Engineer: We have a nanobody and a target, the C2185-like N-terminal domain-containing protein from Bacillales. Here are both sequences, each numbered straight along its chain.
Target: MSKYRCIIWGTGIDYDTHINLIKYQELIGDIEIVGVTSNQAIYQKVDQIPFISKQDLRNIEFDLLIVASRKFFLEIQKEAVSLGMDHENVVNIKIFSLPNFNIDKYMHIQKSKISIFSNNCWGGLNL
Starting nanobody: QVQLVESGGGLVQAGGSLRLSCAASGYTFSINAMGWFRQAPGKEREGVAAMFLGGGETLYADSVKGRFTISRDKGKNTVYLQMDSLKPEDTATYYCAASSRGHLSRSADHWGQGTQVTVSS

A model of the two together, with the target as the first chain:
Amino acid sequence: MSKYRCIIWGTGIDYDTHINLIKYQELIGDIEIVGVTSNQAIYQKVDQIPFISKQDLRNIEFDLLIVASRKFFLEIQKEAVSLGMDHENVVNIKIFSLPNFNIDKYMHIQKSKISIFSNNCWGGLNL
Amino acid sequence: QVQLVESGGGLVQAGGSLRLSCAASGYTFSINAMGWFRQAPGKEREGVAAMFLGGGETLYADSVKGRFTISRDKGKNTVYLQMDSLKPEDTATYYCAASSRGHLSRSADHWGQGTQVTVSS
Repeated sequence: MSKYRCIIWGTGIDYDTHINLIKYQELIGDIEIVGVTSNQAIYQKVDQIPFISKQDLRNIEFDLLIVASRKFFLEIQKEAVSLGMDHENVVNIKIFSLPNFNIDKYMHIQKSKISIFSNNCWGGLNL
Repeated sequence: QVQLVESGGGLVQAGGSLRLSCAASGYTFSINAMGWFRQAPGKEREGVAAMFLGGGETLYADSVKGRFTISRDKGKNTVYLQMDSLKPEDTATYYCAASSRGHLSRSADHWGQGTQVTVSS
């Protein structure tokens, strides 16, 4: 099984720009894409990936929310947390563009920064 | 139901080439991605190359990029893996995989039985 079951929030230009980096992570076994969601009420499938409404997110088992919007990252993160997600598990899609990116290393560093500083240090969330 | 049949494996010297084929039959209109995984003894099955049939886009594992090429027959559900500049590290059982989704992972819907590729030094 893939290590991180992921839902992608947003299907606009940031999705189009980065989706192949995420599909690469799935090919190598680090990620499994479970679905996509967006703020659009009538949006259908993208890339034959199941569309999951925001209201249905609490009914889906997943580990990571990938936000495909640099402009609205903080707003979407806030909304995801209000739906019950831990803020540590909401990531900016831009992190997949980092040189030598590895999701396990990224999440370990993010978790260690939170544990060490007990601040709102978000690791790569400012990307 | 979908059936996948691989062929083209064999023994080859390092630096050589092989071409693998995977023919899909049965209920194939639901297939949206096809590709290749490989497994060496004692290791986990790993992704090698994928093709997304809607747009024809391809992806490759870093270890094979530039040496392997995935392609398909026009209008058919047969994909090929051209393997050039083979290394002993490429020795594995190669599996064809297919998915009804526009992405491919170890959780793919359909798998072939595998074909052995052995690269001698």
Where on the target does the nanobody sit?

Analyst: Mostly along a helical stretch from Y15 to L27, with the strand I31 to I33 and loops at M1, S2, G29 and D47 to P50 beside it. The nanobody's CDR2 leans on target K23, while its CDR3 reaches E26, I33 and the D47 to P50 loop. Both the complexes and the verdicts on binding here are computed from models; none of it has been measured.

Engineer: The first trial is L59G/S105M. L59, in CDR2, packs against target K23, and S105, in CDR3, rests on target E26. In which direction does the pair push binding?

Analyst: Sharply downward, by prediction, so the working design stays as it is. The model no longer places the binder reliably, leaving no new contacts to read. Glycine gives up leucine's greasy side chain, which may hurt at K23, but S105M could equally be to blame.

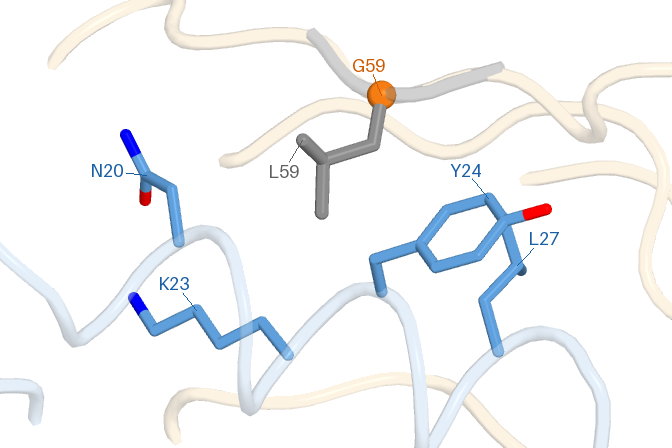
L59G is laid onto the earlier design's pose, with the old side chain gray, the new one orange and target residues N20, K23, Y24 and L27 blue. Throughout, dashed lines are the polar contacts of just the one model drawn; a bond that most other predictions lack is treated as absent in the text.

Engineer: Next is F52Q, alone. F52 is a CDR2 residue whose ring lies against target K23. Does the substitution favour or disfavour binding to the target?

Analyst: It strongly disfavours binding in the prediction, and F52 stays. Again the modelled placement can't be trusted, so Q52 has no contacts worth quoting. Glutamine is polar and has no aromatic ring, and a ring probably suits the long, charged side chain of K23 better.

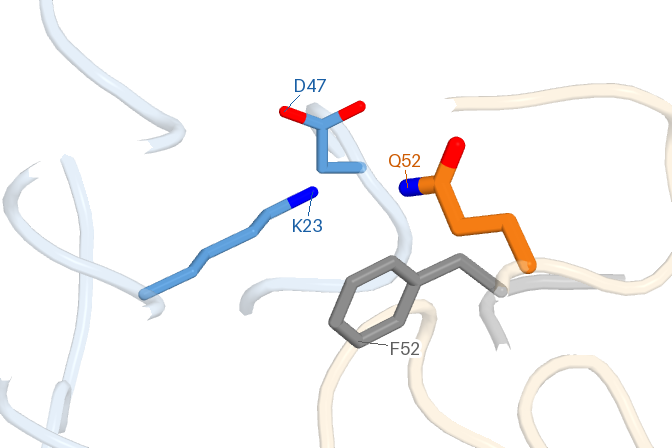
F52Q in CDR2, shown with target residues K23 and D47.

Engineer: Now R101M, in CDR3. The arginine's side chain hydrogen-bonds to the backbone of target I33 and packs on target P50. After the change, does the binder attach to the target better than before?

Analyst: Yes, it is predicted to attach better, and M101 enters the working design. Methionine gives up the hydrogen bond and packs on target Q48 instead, while the binder's N32 loses its own contact with Q48. Perhaps an uncharged, flexible side chain settles here more easily than a charged one.

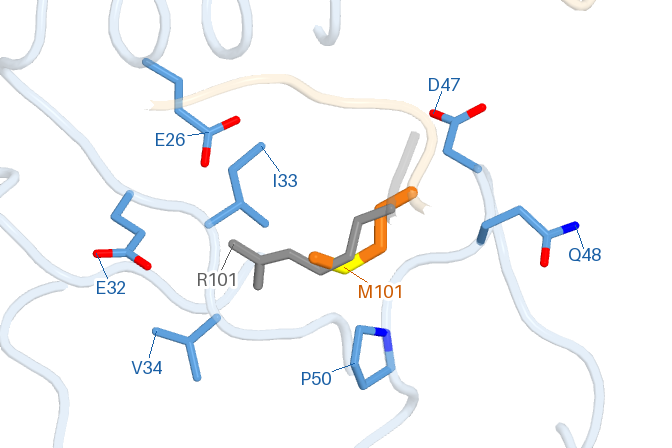
R101M in CDR3, shown with target residues E26, E32, I33, V34, D47, Q48 and P50.

Engineer: With M101 in place, the next trial is F52I/G102S. F52 still packs on K23. G102, in CDR3, uses its backbone to hydrogen-bond to K23 and to the backbone of D47. Is this variant a stronger binder?

Analyst: No, it is predicted to be a far weaker one, and neither substitution is kept. No dependable pose comes out. Isoleucine is greasy but not aromatic, so losing the ring may matter; the serine arrived with it, so the blame can't be divided.

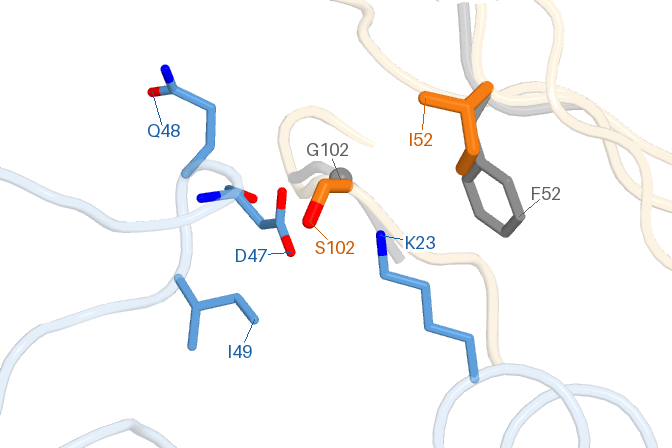
F52I and G102S laid onto the earlier design's pose, with target residues K23, D47, Q48 and I49.

Engineer: Then E57V/G102F. E57, in CDR2, hydrogen-bonds to target N20 and packs on it, and G102 has the backbone bonds just described. True or false: the binder no longer binds the target as well as the working design?

Analyst: True; it is predicted to bind much less well, and the working design is unchanged. The pose is too uncertain to show new contacts. Valine can't make E57's side-chain hydrogen bond, and phenylalanine puts a large ring where there was no side chain. Either could be responsible.

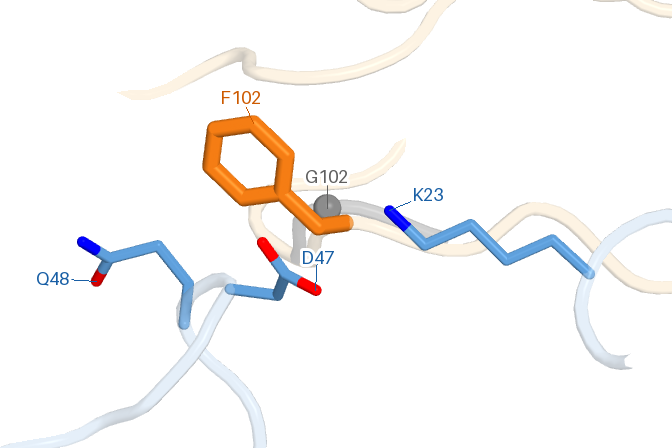
G102F laid onto the earlier design's pose, with target residues K23, D47 and Q48.

Engineer: On to H103Y. H103 sits in the middle of CDR3, hydrogen-bonding to target E26 and packing on K23, E26, I33 and I49. In which direction does tyrosine push binding?

Analyst: Steeply downward, according to the prediction, so histidine stays. The model finds no reliable placement for the variant. Tyrosine is also aromatic and polar, but it is larger, and may not fit a spot with so many neighbours.

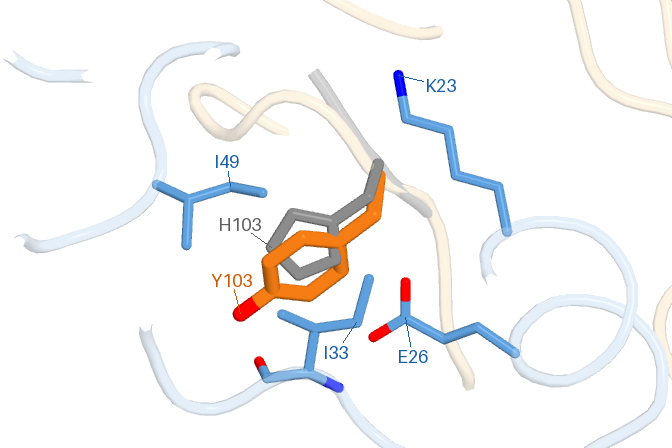
H103Y laid onto the earlier design's pose, with target residues K23, E26, I33 and I49.

Engineer: Next, R106L, near the end of CDR3. The arginine packs on target M1 and G29, and its side chain hydrogen-bonds to the backbone of G29. Does leucine favour or disfavour binding?

Analyst: It favours binding, by prediction, and L106 joins the working design. L106 itself has no lasting contact with the target. Its neighbours shift, though: M101 trades Q48 for I49, and H103 now also packs on I19 and D47. Those gains may outweigh the lost hydrogen bond, though the contacts don't show how leucine brings them about.

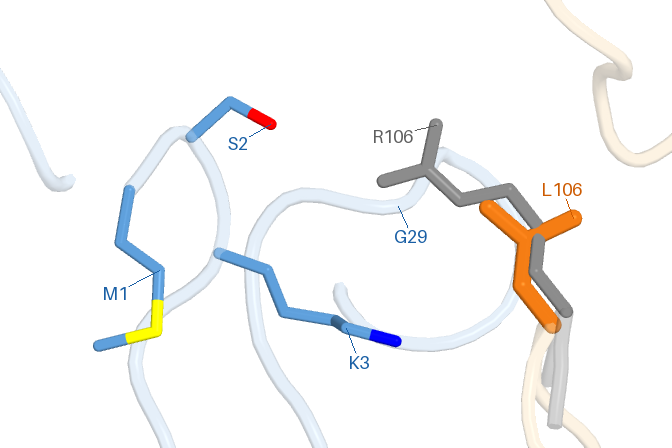
R106L in CDR3, shown with target residues M1, S2, K3 and G29.

Engineer: Now G102T by itself. G102 still bonds through its backbone to K23 and D47. Could the binder attach better with threonine there?

Analyst: No, it is predicted to attach far less well, and glycine remains. The pose is not dependable enough to describe T102's contacts. In this version of the binder, the loop may have little tolerance for an added side chain.

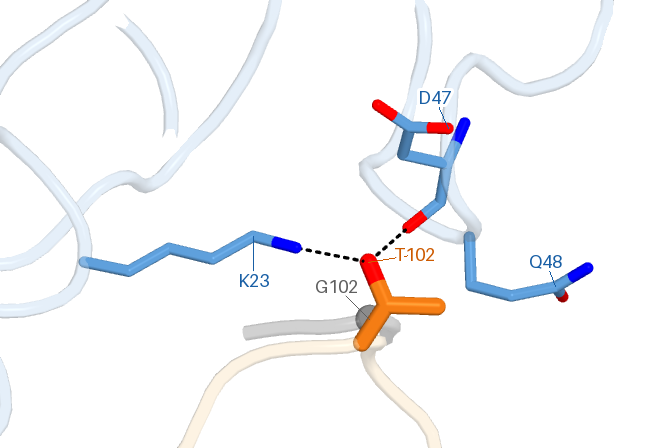
G102T in CDR3, shown with target residues K23, D47 and Q48.

Engineer: Then N32E/F52Y. N32, in CDR1, only grazes target Q48, and F52 packs on K23. Is this double variant a stronger binder?

Analyst: No, it is predicted to be a weaker one, and neither substitution is carried forward. E32 does pack on Q48, Y52 keeps the contact with K23, and the binder's E44 gains M1. But M101 loses I49, and H103 loses I19 and D47. A new negative charge near the target's acidic D47 may be unwelcome, though the pair doesn't isolate it.

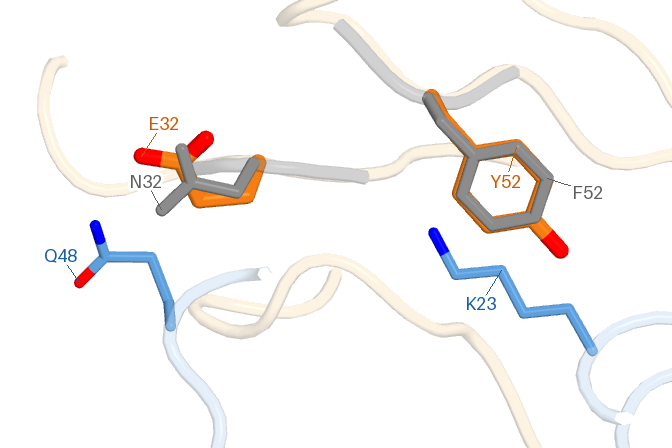
N32E and F52Y, shown with target residues Q48 and K23.

Engineer: The next trial is H103Y/S107Y. H103 now hydrogen-bonds to target Y15 and E26 and packs on I19, K23, E26, I33, D47 and I49. S107, also in CDR3, hydrogen-bonds to target E32. True or false: with both tyrosines, the binder no longer matches the working design?

Analyst: True; binding is predicted to be much poorer, and both old residues stay. No trustworthy pose emerges. H103Y also fared badly alone, so it may well be enough to explain this, again perhaps through its size. What S107Y adds can't be told.

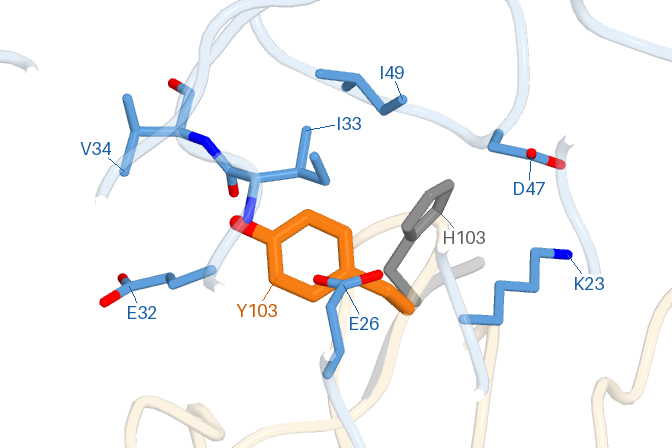
H103Y laid onto the earlier design's pose, with target residues K23, E26, E32, I33, V34, D47 and I49.

Engineer: Consider L59I/S100F. L59 now packs on both K23 and Y24, while S100, in CDR3, has only a faint contact with Q48. Which way does binding go?

Analyst: Well down, in the prediction, and the working design holds. The placement is unreliable once more. Isoleucine is as greasy as leucine but differently branched, so shape may count at 59. Equally, the bulky S100F may be at fault.

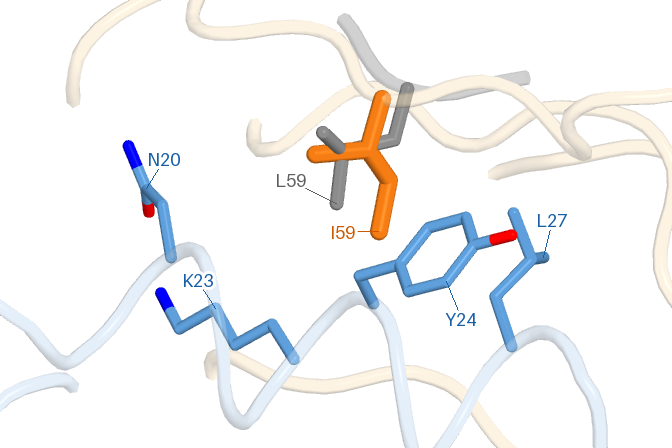
L59I in CDR2, shown with target residues N20, K23, Y24 and L27.

Engineer: Now F29S/G102T. F29, in CDR1, has no lasting contact with the target, and G102 keeps its backbone bonds to K23 and D47. Does the pair favour or disfavour binding?

Analyst: It favours binding, by prediction, and S29 and T102 both enter the working design. T102 keeps both backbone hydrogen bonds and also packs on D47, while S29 still touches nothing steadily. G102T alone looked poor, so its effect seems to depend on the rest of the binder. The contacts don't explain how S29 would help.

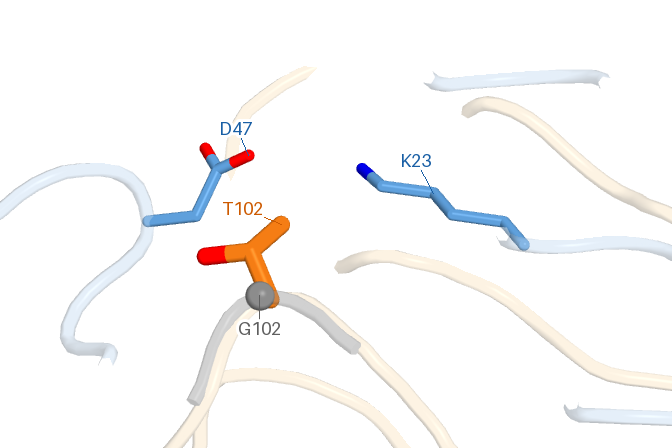
G102T in CDR3, shown with target residues K23 and D47.

Engineer: Next comes F52Y/L53F, both in CDR2. F52 packs on K23; L53 has no steady contact with the target. Does the binder now attach better than before?

Analyst: Yes, the prediction has it attaching better, and Y52 and F53 are kept. Y52 still packs on K23, consistent with an aromatic ring suiting that lysine. F53 makes no steady contact, so the contacts don't account for the gain or say which substitution brings it.

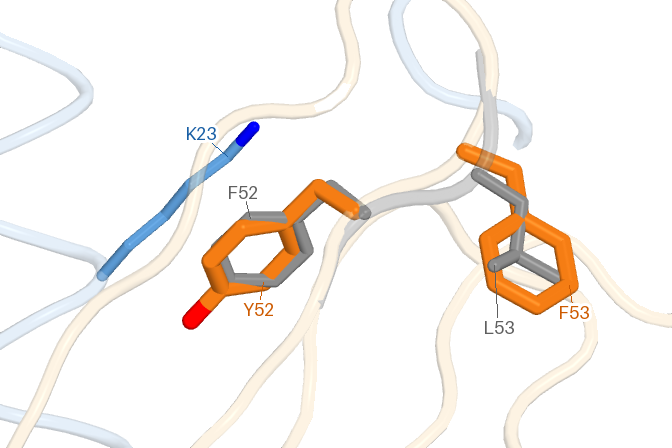
F52Y and L53F in CDR2, shown with target residue K23.

Engineer: Then L59P/L104I. L59 packs on K23 and Y24, and L104, in CDR3, lightly touches E26 and L27. Is this a stronger binder?

Analyst: No, a much weaker one by prediction, and both leucines stay. There is no firm pose to read. Proline is rigid and smaller than leucine, which may disturb the CDR2 contact, but L104I can't be ruled out as the cause.

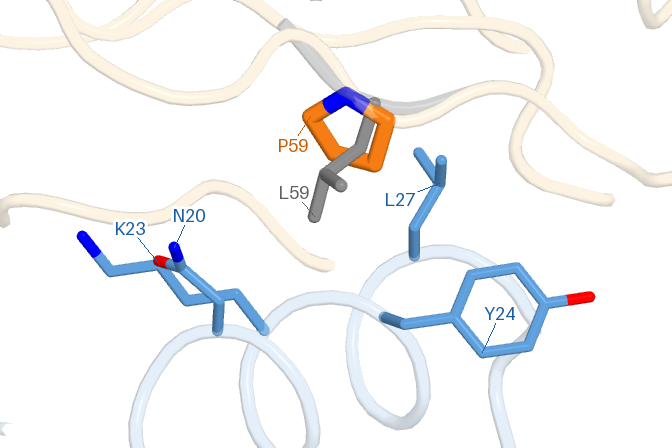
L59P laid onto the earlier design's pose, with target residues N20, K23, Y24 and L27.

Engineer: And L106I, alone. L106 now packs on target M1. True or false: with isoleucine, the binder falls short of the working design?

Analyst: True; it is predicted to bind far less well, and L106 stays. I106 only brushes M1. The two side chains match in size and greasiness, so the difference probably lies in their shape, yet one weakened contact hardly explains so large a drop.

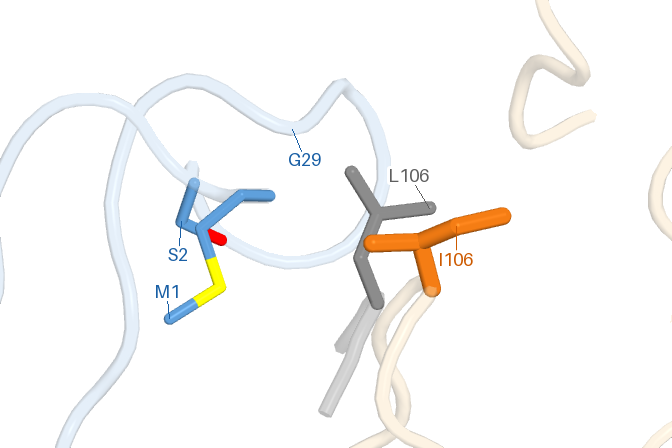
L106I in CDR3, shown with target residues M1, S2 and G29.

Engineer: So which design stands at the end?

Analyst: The one carrying F29S, F52Y, L53F, R101M, G102T and R106L, predicted to bind far better than the start.
Final nanobody: QVQLVESGGGLVQAGGSLRLSCAASGYTSSINAMGWFRQAPGKEREGVAAMYFGGGETLYADSVKGRFTISRDKGKNTVYLQMDSLKPEDTATYYCAASSMTHLSLSADHWGQGTQVTVSS

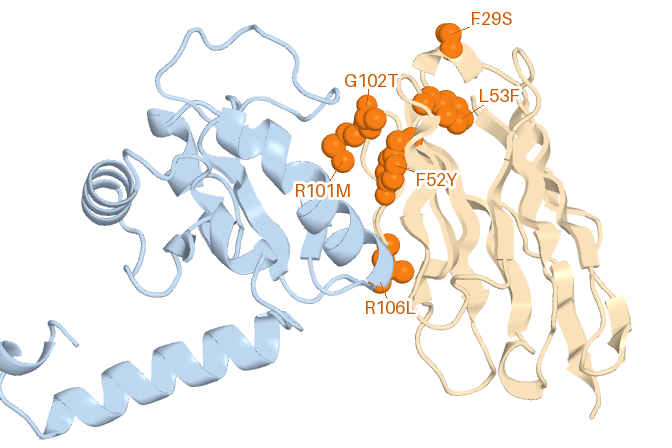
The whole final complex, with the target pale blue, the binder pale orange and the side chains that differ from the start as orange spheres.

Engineer: What does this target want from a binder?

Analyst: The predictions favor an aromatic residue at binder position 52, against target K23: phenylalanine and tyrosine both hold that contact, while glutamine alone does badly. Leucine looks best at 59, beside K23 and Y24, though every replacement there came with a second substitution. H103 is the hub, reaching Y15, I19, K23, E26, D47 and I49, and tyrosine is a poor stand-in.

At 101 and 106, uncharged methionine and leucine are favored over arginine, but being greasy isn't enough, since isoleucine at 106 does badly. Position 102 works through its backbone, bonding to K23 and D47. Threonine is accepted there alongside S29 but not in the earlier background without it, so test such changes in context.

Polar side chains complete the interface: E57 bonds to N20, D62 to Y24 and S107 to E32. Keeping them is sensible, though no trial tests any of them alone. Be wary, too, of adding negative charge at 32, near D47; that warning is tentative, because N32E was only tried together with F52Y.